# Fitting a nanobody to an acidic patch on a tetratricopeptide repeat protein

This site, on a tetratricopeptide repeat protein from Reichenbachiella, posed a problem of mixed chemistry. Leucine, isoleucine and phenylalanine side chains lay among acidic and other polar groups, across helices and loops. Covering such a surface means burying hydrophobic atoms without stranding polar ones that were previously bonded to water.

Target sequence: MEKGSVTKFDKIEDLSIDSADFPDDLVTENLASILEEQENYEKAISMYDKLILKNPEKKTYFASQIEKLKKLI

Starting nanobody: QVQLQESGGGLVQAGGSLRLSCAASGSSLTGYNVGWYRQAPGKQRELVAVINDGSTYYADSVKGRFTISRDNAKNTVYLQMDSLRPEDTAVYYCNADDIERPGLNYWGQGTQVTVSS

Modelled complex:
């Protein structure tokens, strides 16, 4: 094992990734709606961003939800 | 159509444990996100934990204390609640959310959990 380079630098570079929200296979519109009900607008926005990637045919709808939620932050 | 029945709620002392069950009928839970949600008086419903075939998620407030699991043979999802606190007092709801059909989801009627200090 190389001395410390993996643990030290990889941890620093990955901190924002380790704080990532839901596993992608748990992302749904229902869960985004529930996060909005909780007034957890930042997580709801993150969920809608992921929904755009999963279903680009509904991009306009998800983008409008994101714009609505940004006004509430 | 899926019907969900929660059970296992009750009154428990702080530090104690309960196990909630969400039994499904009408359809298999395979292919659904199944989650536990809770609502305390005067508060919004909040996410507690979610499970599907490959992944789990826990709210920060319950990590390390609660465990979600699924038994496909019994078509049932469980929430093991350990180290309970008075702030865990709420009605706990089960939800089955179809991963592939947005807007198609089902709620149970809820089960009361009361944690006394």

All structures and binding effects here were computed, and none was measured. Numbering runs sequentially along each chain rather than following an antibody scheme. Each variant carried mutations in the nanobody and was compared with the baseline, the best design up to that point.

## 1. Asn33 to Asp

Asn33, in CDR1, lay against target Leu26 and hydrogen-bonded to its backbone. Mutating it to Asp gave a predicted loss.

The complex could not be modelled reliably. Asp has Asn's shape but lacks its side-chain hydrogen-bond donor, so it probably could not satisfy the backbone, and it brought negative charge to an acidic surface.

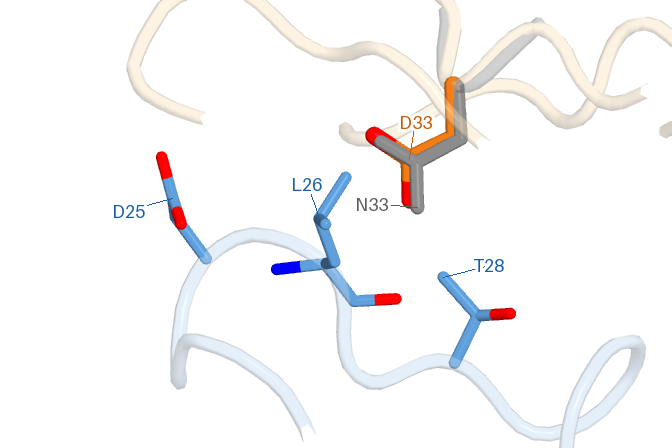
Asn33 to Asp overlaid on the baseline pose near target Asp25, Leu26 and Thr28, with the old side chain gray, the new one orange and target residues blue. Dashes in these pictures mark polar contacts in a single prediction; some don't hold up in repeat predictions, and the text doesn't count them.

## 2. Asp97 to Val

In CDR3, Asp97 hydrogen-bonded to target Thr28 and rested against both Thr28 and Asn30. Val was strongly disfavored by the calculation.

No dependable binding geometry emerged. Val branches close to the backbone, which may have crowded this polar spot while offering no hydrogen bond in return.

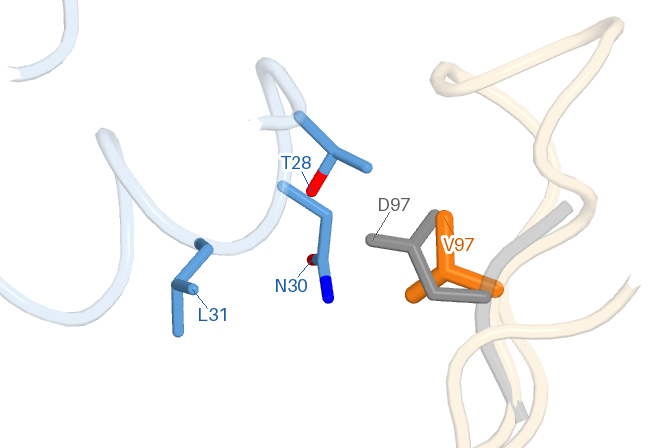
Asp97 to Val overlaid on the baseline pose, with target Thr28, Asn30 and Leu31.

## 3. Pro102 to His and Asn105 to Ile

Both positions were in CDR3: Pro102 touched target Glu29, and Asn105 hydrogen-bonded to target Asn30. With His and Ile in their places, predicted binding was essentially unchanged, and the baseline stayed.

His102 formed hydrogen bonds to target Glu29 and Lys58. Ile105 kept contact with Asn30 without the bond, and binder Leu47 lost its backbone bond to target Gln38. Gains and losses may have cancelled.

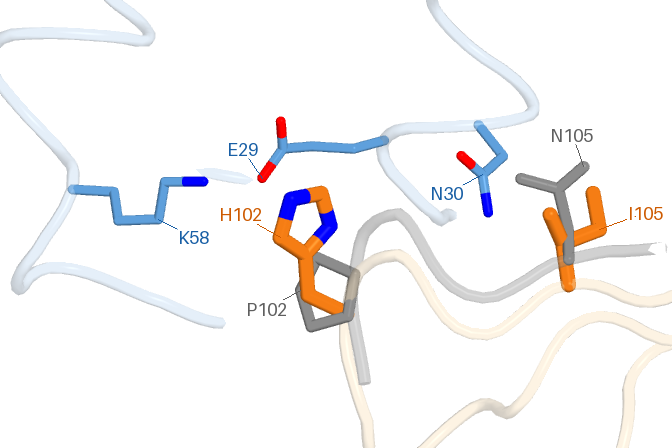
Pro102 to His and Asn105 to Ile, with target Glu29, Asn30 and Lys58.

## 4. Asn52 to Phe and Pro102 to Leu

Asn52, in CDR2, hydrogen-bonded to the backbone of target Asp25 and leaned on Leu26, while Pro102 met target Glu29. Switching them to Phe and Leu was predicted to be harmful.

The nanobody's placement became uncertain. Phe could not make Asn's bond, and Leu removed proline's restraint on the loop, so either could have been responsible.

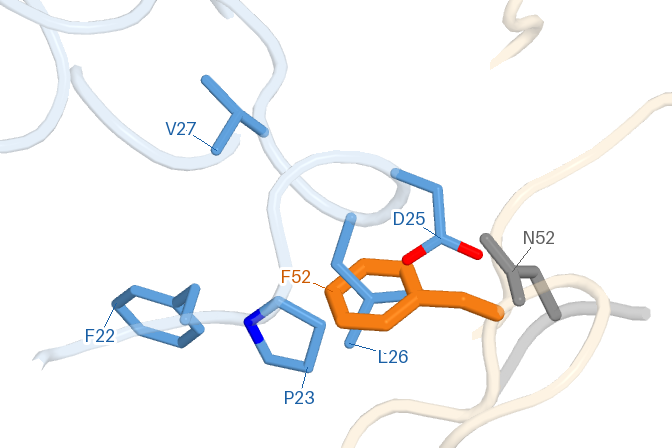
Asn52 to Phe overlaid on the baseline pose, with target Phe22, Pro23, Asp25, Leu26 and Val27.

## 5. Asp97 to Phe

This variant put an aromatic ring in place of Asp97, the partner of target Thr28 and Asn30. Predicted binding was reduced.

There was no trustworthy model to inspect. The ring may have been too bulky, although size alone would not explain why the smaller Val fared worse.

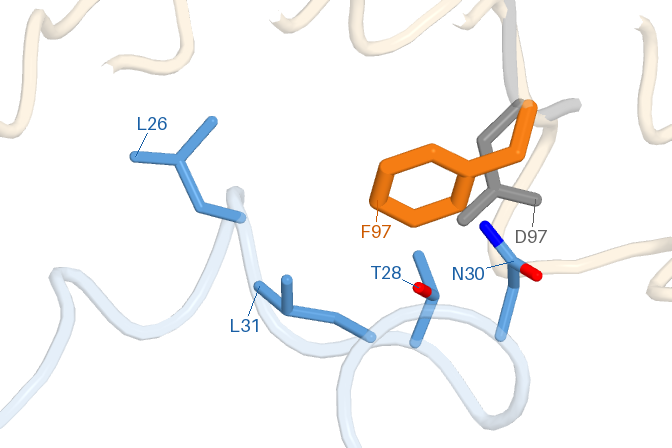
Asp97 to Phe overlaid on the baseline pose, with target Leu26, Thr28, Asn30 and Leu31.

## 6. Asp97 to Ala

Here Asp97, with its hydrogen bond to target Thr28, was trimmed to Ala. The result was a predicted gain, and this became the baseline.

Ala97 only grazed target Asn30 and Ile34, but the interface shifted around it. Binder Asp98 gained a backbone bond to target Asn30, Tyr37 reached target Gln38, and Leu47 traded target Leu31 for Leu35. Binder Glu46 and Leu47 lost their contacts with Gln38. Ala probably removed a charge that was costly to bury without adding the bulk of Val or Phe.

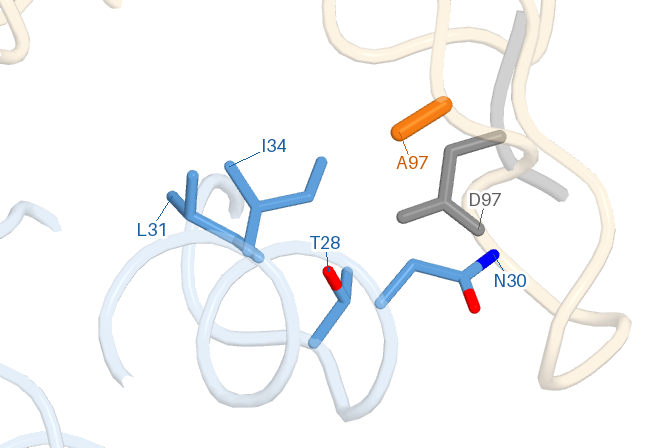
Asp97 to Ala, with target Thr28, Asn30, Leu31 and Ile34.

## 7. Asn33 to Ser

In the new baseline, Asn33 retained its contacts with target Leu26 and also hydrogen-bonded to Thr28. Shortening it to Ser caused a large predicted loss.

The modelled arrangement was unreliable. Ser can donate a hydrogen bond but probably fell short of these partners. Together with the Asp result, this suggested that both reach and donor chemistry mattered.

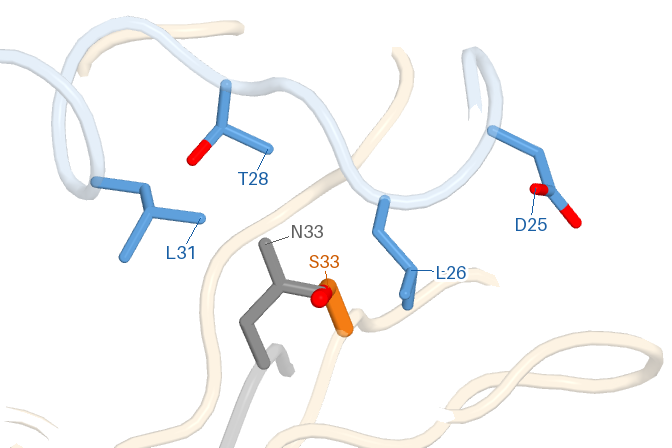
Asn33 to Ser, with target Asp25, Leu26, Thr28 and Leu31.

## 8. Tyr57 to Arg

Tyr57, in CDR2, lay against target Asp21, Phe22 and Lys43, and hydrogen-bonded to that lysine. Arg was predicted to destabilize the complex severely.

No convincing docked structure resulted. Although the target was acidic overall, this spot included an aromatic ring and a positive charge, which plausibly suited Tyr better than Arg.

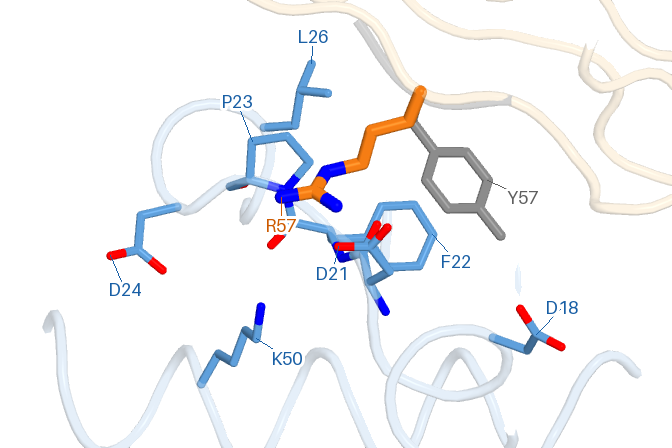
Tyr57 to Arg overlaid on the baseline pose, with target residues including Asp21, Phe22 and Pro23.

## 9. Asn95 to Ser

Asn95, at the base of CDR3, had bonded to target Asn30 in the starting design but now only brushed Ile34. Mutation to Ser sharply reduced predicted binding.

The binding mode was left in doubt. So faint a contact did not explain the loss; Asn95 may have supported the loop's shape.

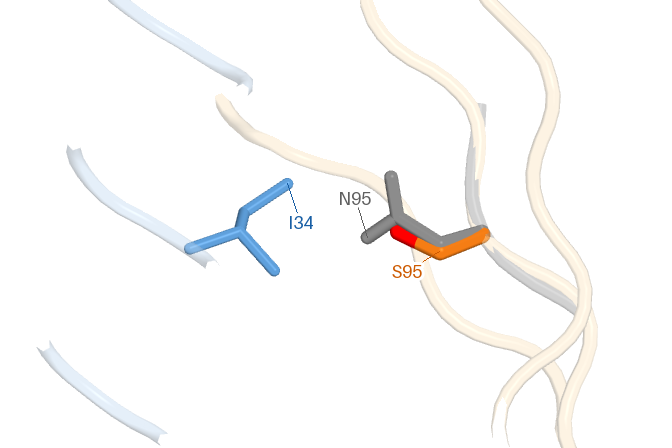
Asn95 to Ser overlaid on the baseline pose, with target Ile34.

## 10. Ala97 to Asp and Asp98 to Ser

Ala97, lightly touching target Asn30 and Ile34, reverted to Asp, while Asp98, whose backbone bonded to Asn30, became Ser. The calculation heavily disfavored the pair.

Their contacts could not be assigned with confidence. Restoring Asp97 undid an earlier predicted gain and probably contributed, but the effect of Ser98 was not isolated.

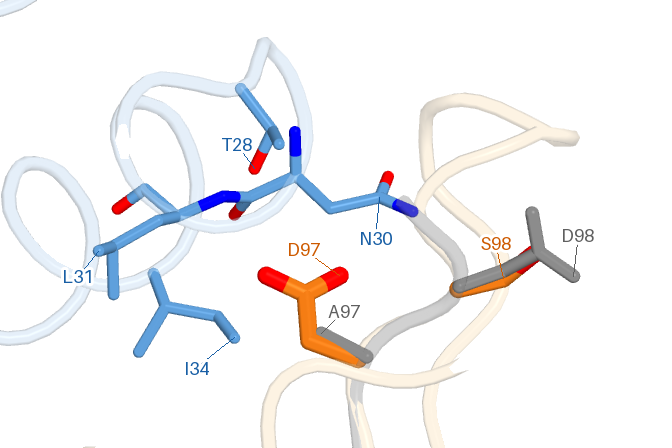
Ala97 to Asp and Asp98 to Ser overlaid on the baseline pose, with target Thr28, Asn30, Leu31 and Ile34.

## 11. Asn52 to Lys

Asn52, which bonded to the backbone of target Asp25 and touched Leu26, was mutated alone, to Lys. This was predicted to be very harmful.

Lys52 touched Asp25 but lost the backbone bond and the Leu26 contact. Binder Asn33 also stopped packing against Leu26, while Pro102 gained contact with target Glu29. A nearby opposite charge apparently could not replace a short, well-placed amide.

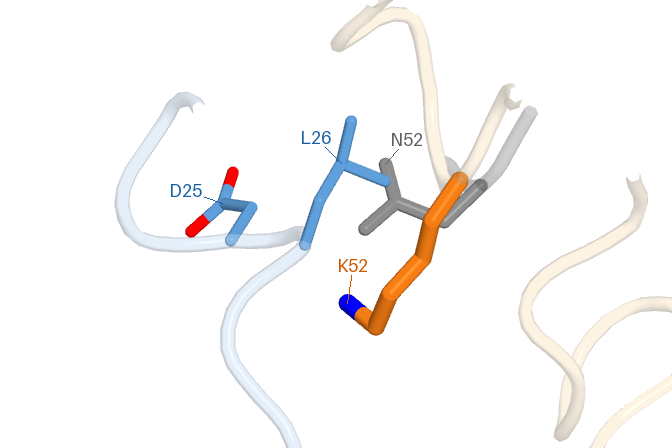
Asn52 to Lys, with target Asp25 and Leu26.

## 12. Ile99 to Leu

Ile99, in CDR3, rested on target Thr28. Its isomer Leu improved predicted binding and was carried forward.

Leu99 made only glancing contact with target Asp25 and Thr28, so added packing did not account for the gain. Moving the branch away from the backbone may have eased the loop's conformation.

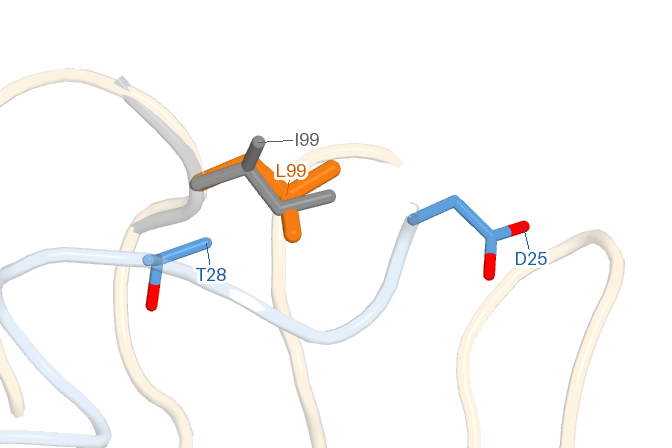
Ile99 to Leu, with target Asp25 and Thr28.

## 13. Ile51 to Leu and Gly54 to Ile

In CDR2, Ile51 skimmed target Leu26 and Gly54 skimmed target Asp25. Mutating them to Leu and Ile, respectively, was predicted to stabilize the complex, and both entered the baseline.

Leu51 remained marginal to the interface, whereas Ile54 settled against Asp25. That added surface offered a plausible explanation, but neither mutation was tested alone.

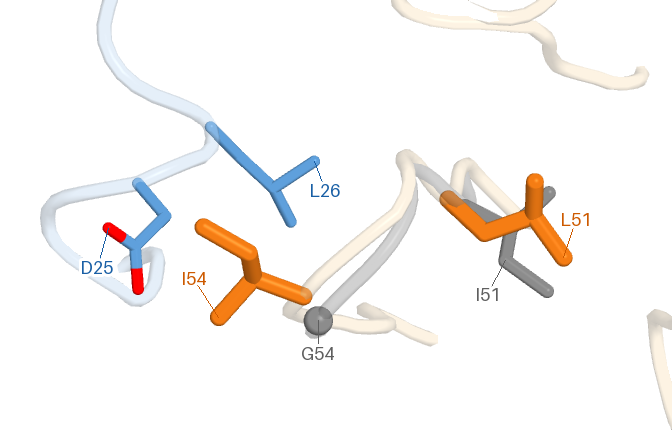
Ile51 to Leu and Gly54 to Ile, with target Asp25 and Leu26.

## 14. Leu99 to Gln

Leu99, just within reach of target Thr28, was exchanged for the polar Gln. A predicted loss followed.

Gln99 kept the same faint contact, and binder Ala97 moved against target Asn30. These contacts did not explain the loss. Given the Ile result, the loop may have preferred both the shape and the hydrophobicity of Leu.

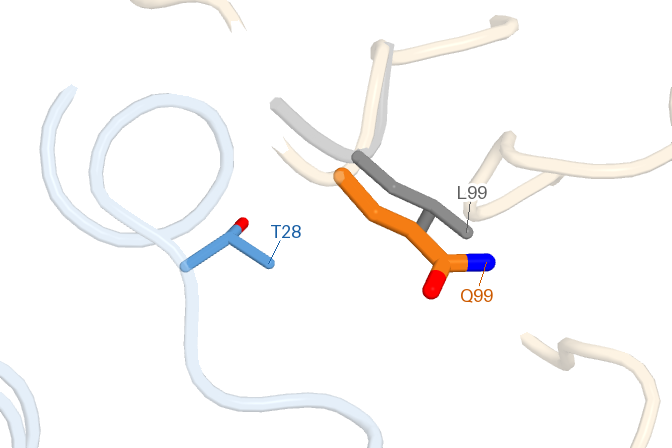
Leu99 to Gln, with target Thr28.

## 15. Leu51 to Met

Leu51, in slight contact with target Leu26, became the more flexible Met. The mutation was predicted to be harmless, but brought no clear benefit and was not kept.

Met51 touched Leu26 just as lightly, and binder Leu104 lost a backbone bond to target Asn30. This peripheral position seemed to tolerate either hydrophobic side chain.

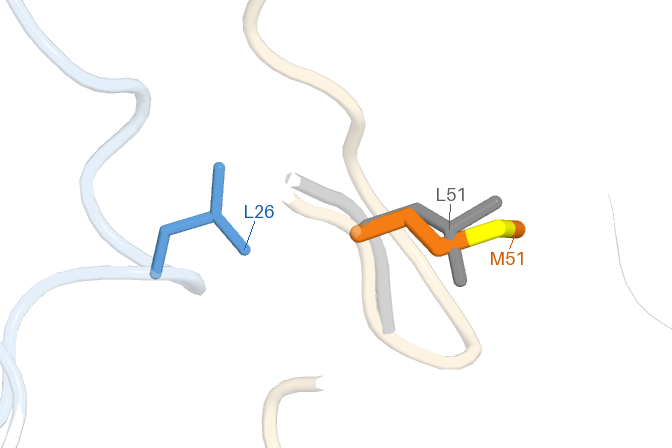
Leu51 to Met, with target Leu26.

## 16. Arg101 to Ile

Arg101, in CDR3, hydrogen-bonded to target Asn30 through its own backbone. Ile was disfavored by the calculation, so Arg stayed.

The backbone bond survived, but elsewhere binder Asp60 came close to the like-charged target Asp18. That repulsion, or the loss of a positive charge facing an acidic protein, may have been the cost.

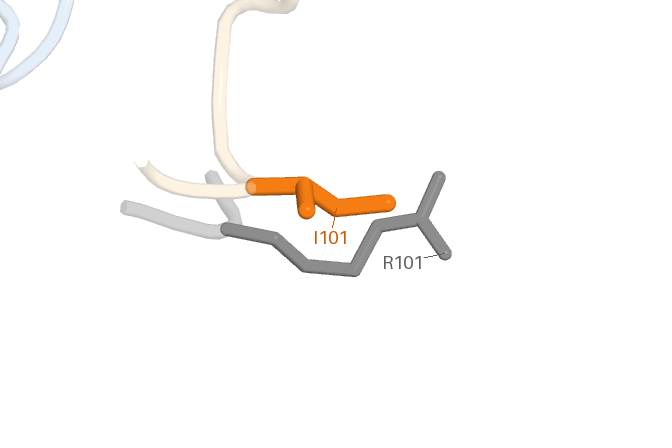
Arg101 to Ile, with no target residue close enough to be drawn.

## The resulting design

The best design came from variant 13 and combined Ile51 to Leu, Gly54 to Ile, Asp97 to Ala and Ile99 to Leu. Its predicted binding was much improved over the start, and its interface was modelled with confidence.

Final nanobody: QVQLQESGGGLVQAGGSLRLSCAASGSSLTGYNVGWYRQAPGKQRELVAVLNDISTYYADSVKGRFTISRDNAKNTVYLQMDSLRPEDTAVYYCNAADLERPGLNYWGQGTQVTVSS

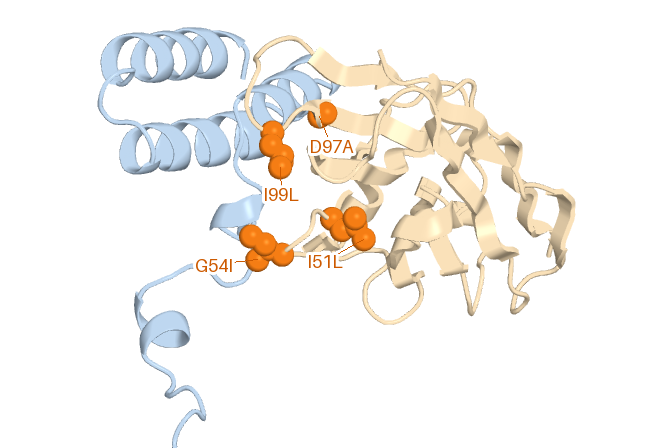
The final complex, with the target pale blue, the nanobody pale orange and side chains that differ from the start as orange spheres.

## What the predictions favored at this site

The predictions favored short amides at binder positions 33 and 52, bonding to the backbone of target Leu26 and Asp25. Around them, binder Ser55 bonded to Asp25, Ile54 leaned on it, and aromatic Tyr57 covered target Phe22 and Pro23. Framework residues added hydrophobic contacts, with Leu47 on target Phe22 and Tyr37 and Trp107 on target Ile34.

CDR3 held target Asn30 through the backbone of residues 98, 101, 103 and 104, so its shape probably mattered greatly. The calculations preferred small, uncharged Ala at 97, Leu at 99, and retention of Asn95 and Arg101.

The mutations to avoid, by these predictions, were those that removed the two anchoring amides, put bulk or negative charge at 97, or placed a positive charge at 52 or 57 at the expense of a specific fit.